# Antibody Fv variants against a DUF4845 domain protein

The target is a DUF4845 domain-containing protein from unclassified Acidobacteriota: MKVLIKLLIVALIANGTWRVGTAYMSYYKFKDAVRETTQHRGTKSDAQIHDRVFELANEYDIPVTDENLTITRQEDHTIVDGSYIQPIDIVPTFRYNWPFKVHIDTFVDGGPLPTVR

The starting antibody Fv: VH: EVQLQESGPSLVKPSQTLSLTCSVTGDSVSMGRWSWIRKFPGNKLEYMGYINFFGLTNYHPSLKSRISITRDTSKNQYYLQLNSVTTEDTATYYCARRSFPYWGQGTSVTVSS VL: DIVLTQSPATLSVTPGDSVSLSCRASQSVGRSLHWYQQKSHESPRLLIKYASTLVSGIPSRFSGSGSGTDFTLSINSVETEDFGMYFCQQQSAYLVTFGGGTKLEIK

Predicted complex (target, then binder):
Amino acid sequence: MKVLIKLLIVALIANGTWRVGTAYMSYYKFKDAVRETTQHRGTKSDAQIHDRVFELANEYDIPVTDENLTITRQEDHTIVDGSYIQPIDIVPTFRYNWPFKVHIDTFVDGGPLPTVR
Amino acid sequence: EVQLQESGPSLVKPSQTLSLTCSVTGDSVSMGRWSWIRKFPGNKLEYMGYINFFGLTNYHPSLKSRISITRDTSKNQYYLQLNSVTTEDTATYYCARRSFPYWGQGTSVTVSS
Amino acid sequence: DIVLTQSPATLSVTPGDSVSLSCRASQSVGRSLHWYQQKSHESPRLLIKYASTLVSGIPSRFSGSGSGTDFTLSINSVETEDFGMYFCQQQSAYLVTFGGGTKLEIK
């Protein structure tokens, strides 16, 4: 029936949109939390920053490991760089491996002038 | 303080469905990620899967065809359903917050005819 | 799956001894390896997170080291309350796996 087919199509689109939307919400929440943490790094060691970033990834359901995400400390800023794949079931019979790219470059509190360079 | 408590039957017959409930206090099931873990006789632990704060699930690949994890945020509970059990599913089942260290006390389930 | 191999399977010691427990991963897990203690009839208790970070409330006689594939849990001067099972756990992006465990028992 045409009506049943149209209702099914709408339901599939709504479900797919929801699943993609939640993946992006987790991605942005993670990035915001990491940015805040690296801005307030203080005298934390590289290991402490590393552990906190991966705690945040776990908390926001971000599937990263040391193999696909790196954290580089510099004198006046911290760089978090990498990528991950989020498998998303767009519809019940189709899973898409959605790539996300993470690049965060933050200057620490109490560092040099706010100009980036 | 977060507390988790498992409940459900201690004996299930083969080919039936195992159903367990985890009651959570001190935190909301709608926040964070909530896991099921089991310990087999012989002290081997297996991570079964979790439900995230959006209600989406991730399962161990070997269980994906017969496992279901769901939640009821109004009761602050989440659930394990394991279909078509065999004697090899005999284990102590734990509910746990995925962001450690919060575990339930565990419930022993025996699958036997 | 990432397989975690713990050795030895059983370690018999006298209180006061210092011991090391080994966990080896089948592929690199970076620093995403955690150590648990489980005593009889109790739930697992987290001791060490991210290979070497001591969890608040855990005695300082516990320490962890390693990265990549080889990890060690060390107990300096074992106390009678330390006997039980010890598990390592890796936390990859999707799949959590546990080691087979090491039983620490009184000699």
């Amino acid at each position: 029936m045409k009506v049943l087919i149209k209702l099914l199509i709408v339901a599939l689109i709504a479900n797919g949109t929801w699943r993609v939307g939640t993946a992006y919400m987790s991605y942005y929440k993670f990035k915001d939390a990491v940015r805040e943490t690296t801005q307030h790094r203080g005298t934390k060691s590289d290991a402490q920053i590393h552990d906190r970033v991966f705690e945040l990834a776990n908390e926001y359901d971000i599937p990263v490991t040391d193999e696909n995400l790196t954290i580089t400390r510099q004198e006046d800023h911290t760089i978090v760089d990498g990528s991950y794949i989020q498998p998303i079931d767009i519809v019940p019979t189709f899973r898409y491996n959605w790539p996300f790219k993470v690049h965060i470059d933050t200057f620490v509190d109490g560092g040099p002038l706010p100009t980036v360079r | 303080e977060v507390q988790l408590q498992e409940s459900g039957p201690s004996l299930v017959k083969p080919s039936q469905t195992l159903s367990l409930t985890c009651s959570v206090t001190g935190d909301s099931v709608s926040m964070g990620r909530w896991s099921w873990i089991r310990k087999f006789p012989g002290n081997k632990l297996e991570y079964m899967g979790y439900i995230n704060f959006f209600g989406l699930t991730n399962y161990h690949p070997s269980l994906k065809s017969r496992i279901s994890i769901t939640r009821d945020t109004s009761k602050n509970q989440y659930y394990l359903q394991l279909n078509s059990v065999t004697t090899e599913d005999t284990a102590t089942y734990y509910c746990a917050r995925r962001s450690f260290p919060y575990w339930g006390q565990g419930t022993s389930v025996t699958v036997s005819s | 799956d990432i397989v975690l191999t713990q050795s030895p399977a059983t370690l018999s010691v006298t209180p006061g001894d210092s011991v090391s427990l080994s966990c080896r991963a089948s592929q690199s897990v970076g620093r995403s390896l955690h150590w648990y203690q489980q005593k009889s009839h109790e739930s697992p208790r987290l001791l060490i997170k991210y290979a070497s970070t001591l969890v608040s409330g855990i005695p300082s006689r516990f320490s962890g080291s390693g990265s990549g594939t080889d990890f060690t849990l060390s107990i300096n001067s074992v106390e009678t309350e330390d006997f039980g099972m010890y598990f390592c756990q890796q936390q990859s992006a999707y799949l959590v796996t546990f080691g087979g465990g090491t039983k620490l028992e009184i000699k």

The site centres on an acidic helical stretch from H50 to Y60 and the following loop, D61 to E67. Beside it lie T22 to K29 on another helix and the strand residues Q86 and P87. Target residues carry no prefix, while H: and L: mark the binder's heavy and light chains, each numbered sequentially.

All structures and binding effects here come from computer prediction, not laboratory measurement. Each variant is built on the reference, the best design so far, and compared with it.

## 1. L:R31H/L:Y50G

The L:R31H/L:Y50G form of the binder is predicted to grip the target far less tightly. In the reference, L:R31 in CDR-L1 forms a salt bridge with D51, rests against H50 and hydrogen-bonds to D66 through its backbone. L:Y50 in CDR-L2 covers D51, F54 and E55. The variant cannot be placed reliably on the target, and the damage cannot be assigned to either mutation alone.

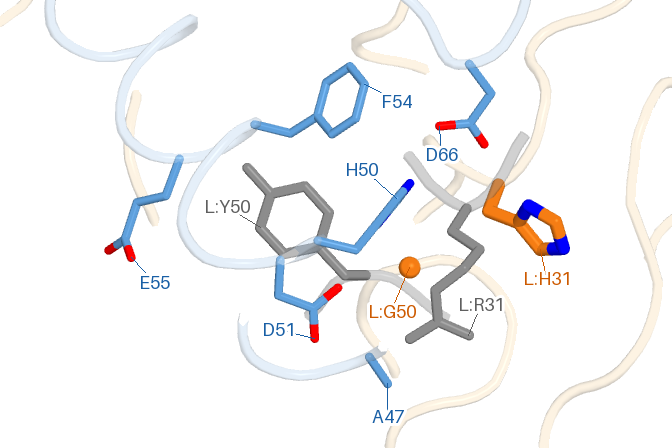
L:R31H/L:Y50G near target H50, D51, F54, E55 and D66, with old side chains gray, new ones orange and target residues blue. Here and below, any dashes link polar atoms that lie close in one sampled model; the description keeps to bonds found in a majority of the models.

## 2. H:R33K

Consider H:R33K, which improves predicted binding. In CDR-H1, lysine keeps the arginine's hydrogen bonding to N58 and its salt bridge with D61. L:Y94 gains a hydrogen bond to Q86, but the local contacts do not explain the improvement. This variant becomes the reference.

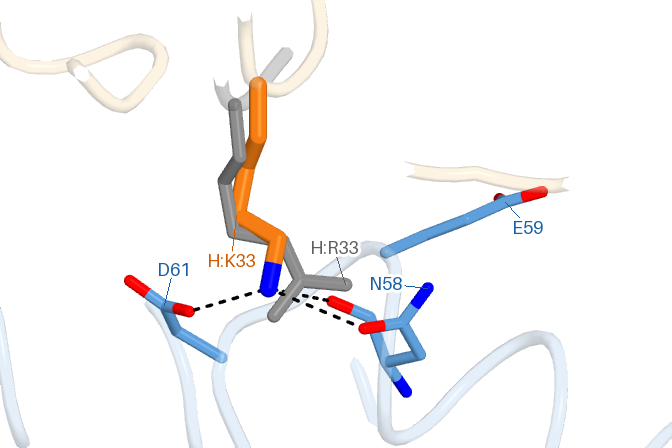
H:R33K beside target N58, E59 and D61.

## 3. L:R31S

Per the model, binding after L:R31S moves upward from the reference. Serine gives up the D51 salt bridge, keeps the backbone bond to D66 and adds side-chain hydrogen bonds to H50 and D66. Elsewhere, H:R97 gains a salt bridge with E59. A short hydroxyl side chain may fit here better than a long, flexible cation. The mutation is carried forward.

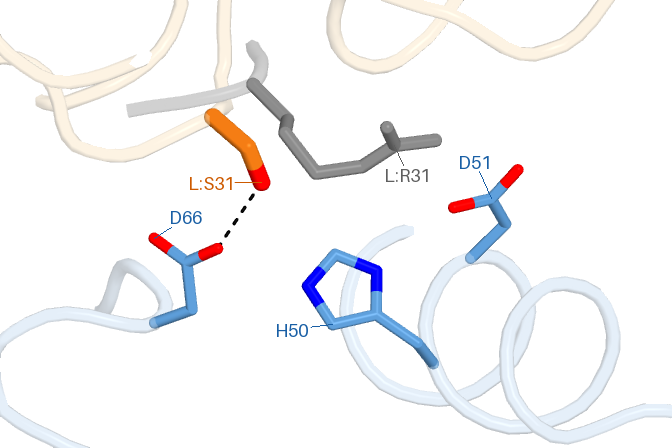
L:R31S beside target H50, D51 and D66.

## 4. H:R98G/L:T53S

The H:R98G/L:T53S form is predicted to grip the target more tightly. In CDR-H3, glycine surrenders the arginine's salt bridge with E59 and only grazes N58. In CDR-L2, serine preserves the threonine's hydrogen bond to D51. H:F53 also gains contact with K29. Neither mutation can be credited separately, and both enter the reference.

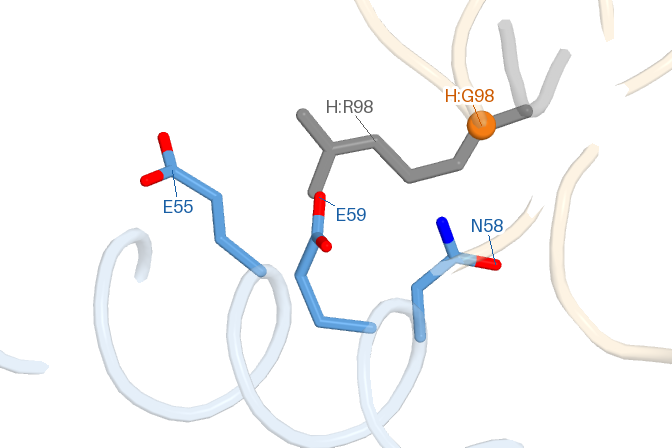
H:R98G near target E55, N58 and E59.

## 5. L:S31P

Consider L:S31P, which sharply worsens predicted binding. Proline sits against H50, F54 and D66, but it has neither a hydroxyl nor a backbone NH, and the serine's hydrogen bonds to D66 disappear. H:K33 also loses its packing against D61. Nonpolar contact seems a poor substitute for hydrogen bonding to this aspartate, and serine stays.

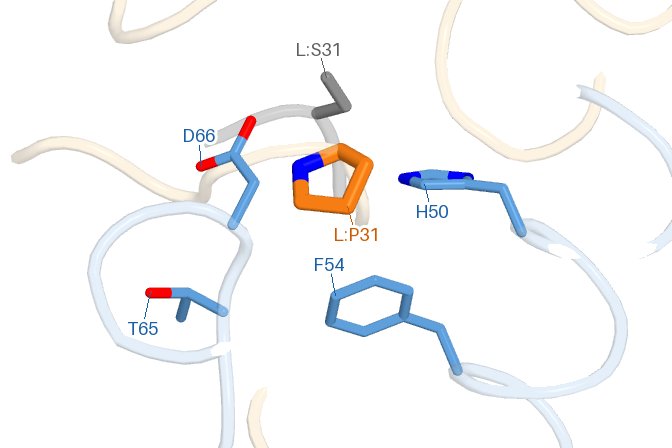
L:S31P among target H50, F54, T65 and D66.

## 6. H:Y50L

Per the model, binding after H:Y50L falls far below the reference. The CDR-H2 tyrosine lies against D61 and hydrogen-bonds to it, whereas leucine makes no lasting contact with the target. The ring's reach and its hydroxyl probably help secure this carboxylate, though their contributions are not separated here. Tyrosine is retained.

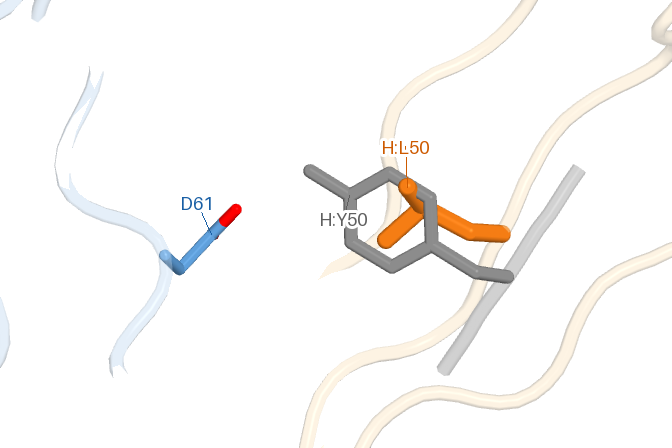
H:Y50L beside target D61.

## 7. H:F54Y

The H:F54Y form is expected to grip the target about as tightly as the reference. Either ring at this CDR-H2 position lies against T22 and M25, and the added hydroxyl finds no partner. Neighbouring H:F53 loses contact with S26 and K29 at no evident cost. The reference is unchanged.

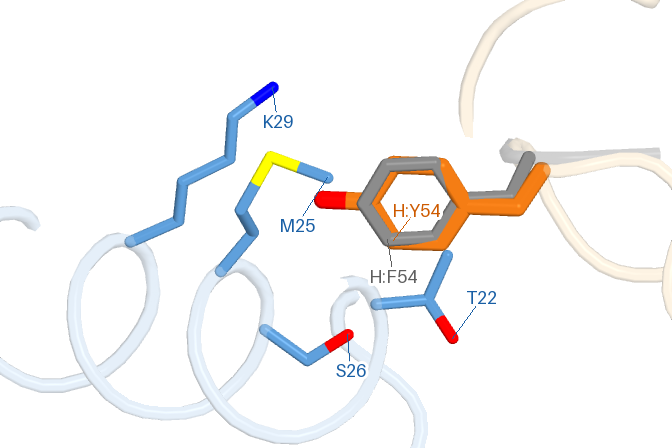
H:F54Y near target T22, M25, S26 and K29.

## 8. H:K33T

Consider H:K33T, which greatly weakens predicted binding. Lysine hydrogen-bonds to N58 and pairs with D61, but with threonine the model finds no dependable binding arrangement. Since arginine also makes these contacts, the position appears to need length and positive charge, both of which threonine lacks. Lysine stays.

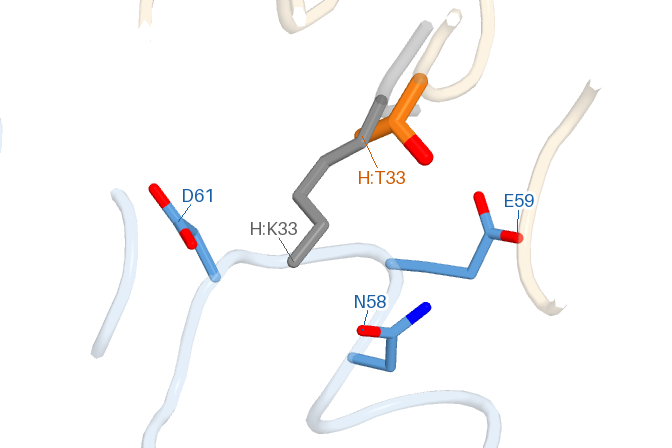
H:K33T, laid onto the earlier design's pose, beside target N58, E59 and D61.

## 9. H:S99N/L:A93P

Per the model, binding after H:S99N/L:A93P moves neither clearly up nor down. Asparagine in CDR-H3 keeps the serine's hydrogen bond to N58 and adds one to E59. Proline in CDR-L3 meets P63 and T65, where alanine had no steady contact. The extra contacts bring no net gain, and neither mutation is kept.

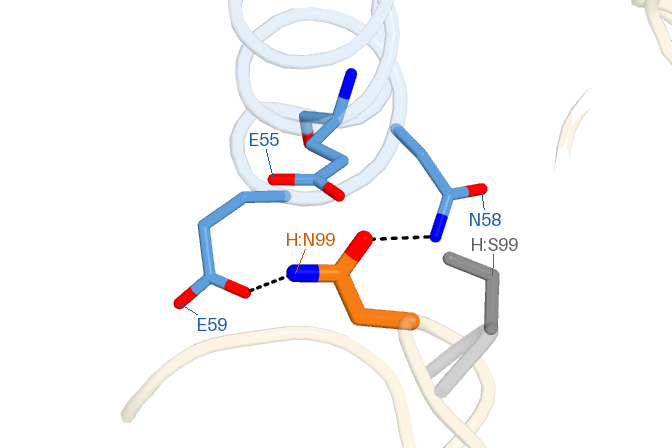
H:S99N near target E55, N58 and E59.

## 10. H:R97Q/L:S92G

The H:R97Q/L:S92G form is predicted to hold the target about as tightly. Glutamine in CDR-H3 loses the arginine's salt bridge with E59, while glycine in CDR-L3 brushes T65 much as serine does. The salt bridge seems dispensable, at least in this pairing. The reference stands.

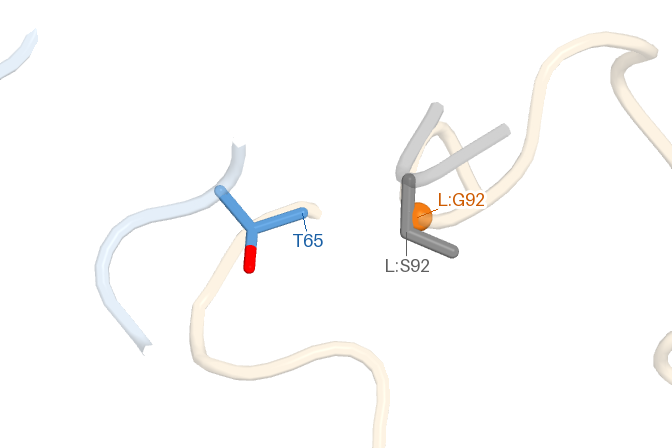
L:S92G near target T65.

## 11. H:F100L

Consider H:F100L, which leaves predicted binding largely alone. The CDR-H3 phenylalanine rests against E55, and leucine does not maintain that contact. This ring probably contributes little against the charged side chain. The mutation is not adopted.

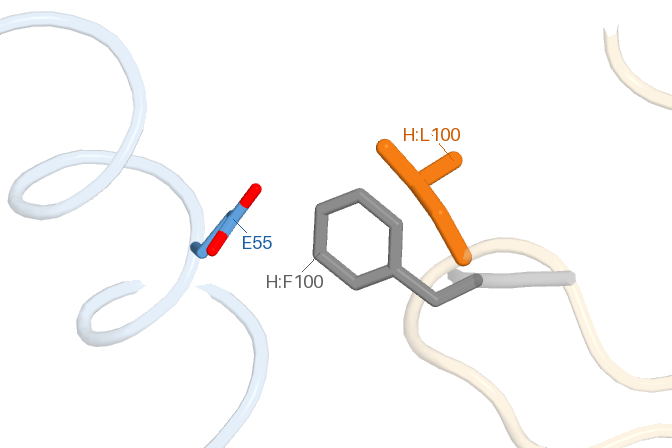
H:F100L near target E55.

## 12. H:F54Q/L:S53N

Per the model, binding after H:F54Q/L:S53N stays roughly level with the reference. Glutamine keeps the phenylalanine's packing against T22 and M25 and adds hydrogen bonds to S26 and the T22 backbone. Asparagine bonds to D51 as serine does. Together with H:F54Y, this suggests that H:54 accepts sizeable side chains, aromatic or polar. Neither mutation is carried forward.

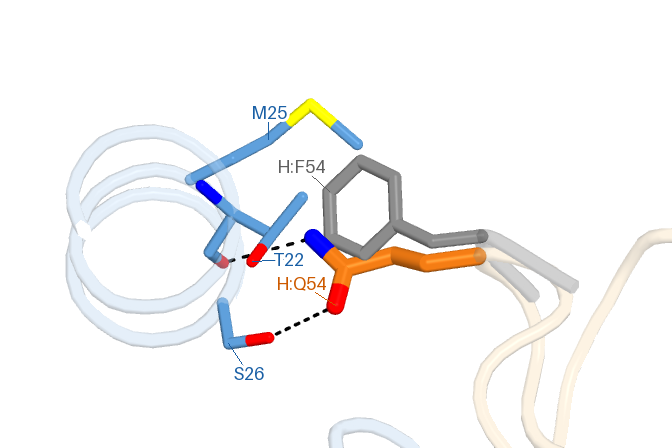
H:F54Q beside target T22, M25 and S26.

## 13. L:Y50S

The L:Y50S form is predicted to grip the target less tightly. Serine hydrogen-bonds to D51 but gives up the tyrosine's packing across D51, F54 and E55 and its bond to the E55 backbone. Framework residue L:K49 also trades its E55 salt bridge for contact with D51. A broad side chain seems to suit this helix face, which would also fit the loss with L:R31H/L:Y50G. Tyrosine stays.

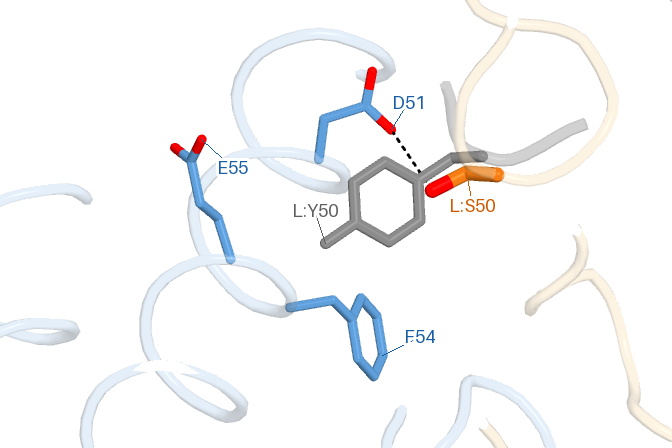
L:Y50S beside target D51, F54 and E55.

## 14. L:Y94F

Consider L:Y94F, which makes little difference to predicted binding. In CDR-L3, phenylalanine keeps the tyrosine's packing against D61 and P63 and also touches P87. The ring appears sufficient without its hydroxyl. The reference is unchanged.

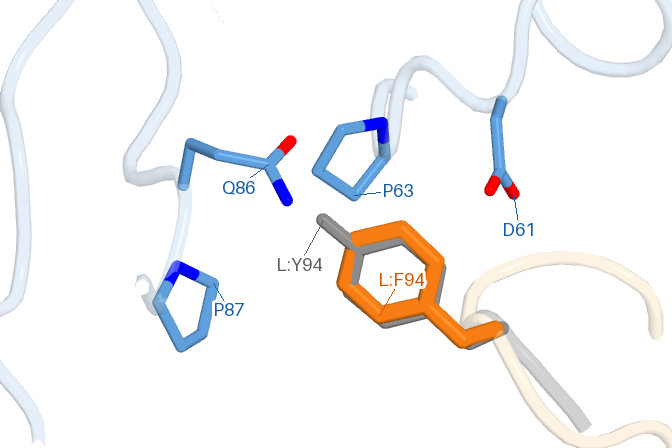
L:Y94F among target D61, P63, Q86 and P87.

## 15. H:L56G

Per the model, binding after H:L56G remains close to the reference. The CDR-H2 leucine only skims T22, so little is lost when glycine makes no steady contact. Elsewhere, L:Q91 loses its hydrogen bond to N58, while H:K33 gains one to the N58 backbone and L:Y94 one to Q86. Leucine is retained.

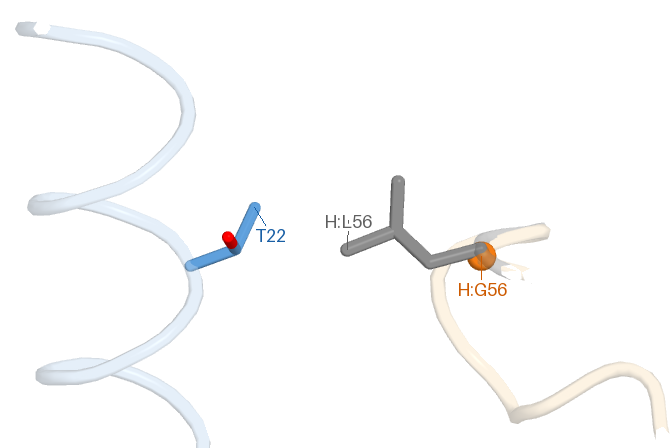
H:L56G near target T22.

## The best design and what the target favors

The best design is variant 4, which carries H:R33K/H:R98G/L:R31S/L:T53S. It has a confidently modelled interface and is predicted to bind far better than the starting Fv.

Its sequence: VH: EVQLQESGPSLVKPSQTLSLTCSVTGDSVSMGKWSWIRKFPGNKLEYMGYINFFGLTNYHPSLKSRISITRDTSKNQYYLQLNSVTTEDTATYYCARGSFPYWGQGTSVTVSS VL: DIVLTQSPATLSVTPGDSVSLSCRASQSVGSSLHWYQQKSHESPRLLIKYASSLVSGIPSRFSGSGSGTDFTLSINSVETEDFGMYFCQQQSAYLVTFGGGTKLEIK

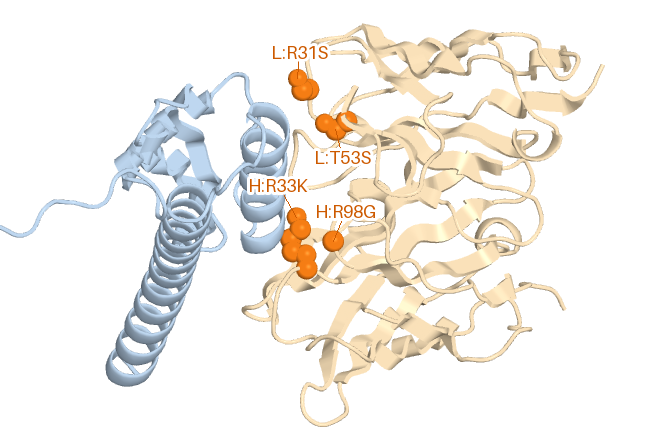
The final complex, with the target pale blue, the binder pale orange and side chains that differ from the start shown as orange spheres.

The predictions favor a binder that secures N58 and D61 with its heavy chain. That calls for a long cation at H:33, preferably lysine, and a tyrosine at H:50. On the light chain, they favor serine at L:31, bonding to D66 through both side chain and backbone, and tyrosine at L:50 across D51, F54 and E55.

Other positions look more permissive. Serine, threonine and asparagine at L:53 all reach D51, either tyrosine or phenylalanine serves at L:94, and H:54 covers T22 and M25 with a ring or a glutamine. Although the site is acidic, the salt bridges from L:R31, H:R97 and H:R98 do not appear essential, and extra contacts do not reliably help.

The changes to avoid, by these predictions, are a short neutral residue at H:33, proline at L:31, and a smaller replacement for the tyrosine at H:50 or L:50.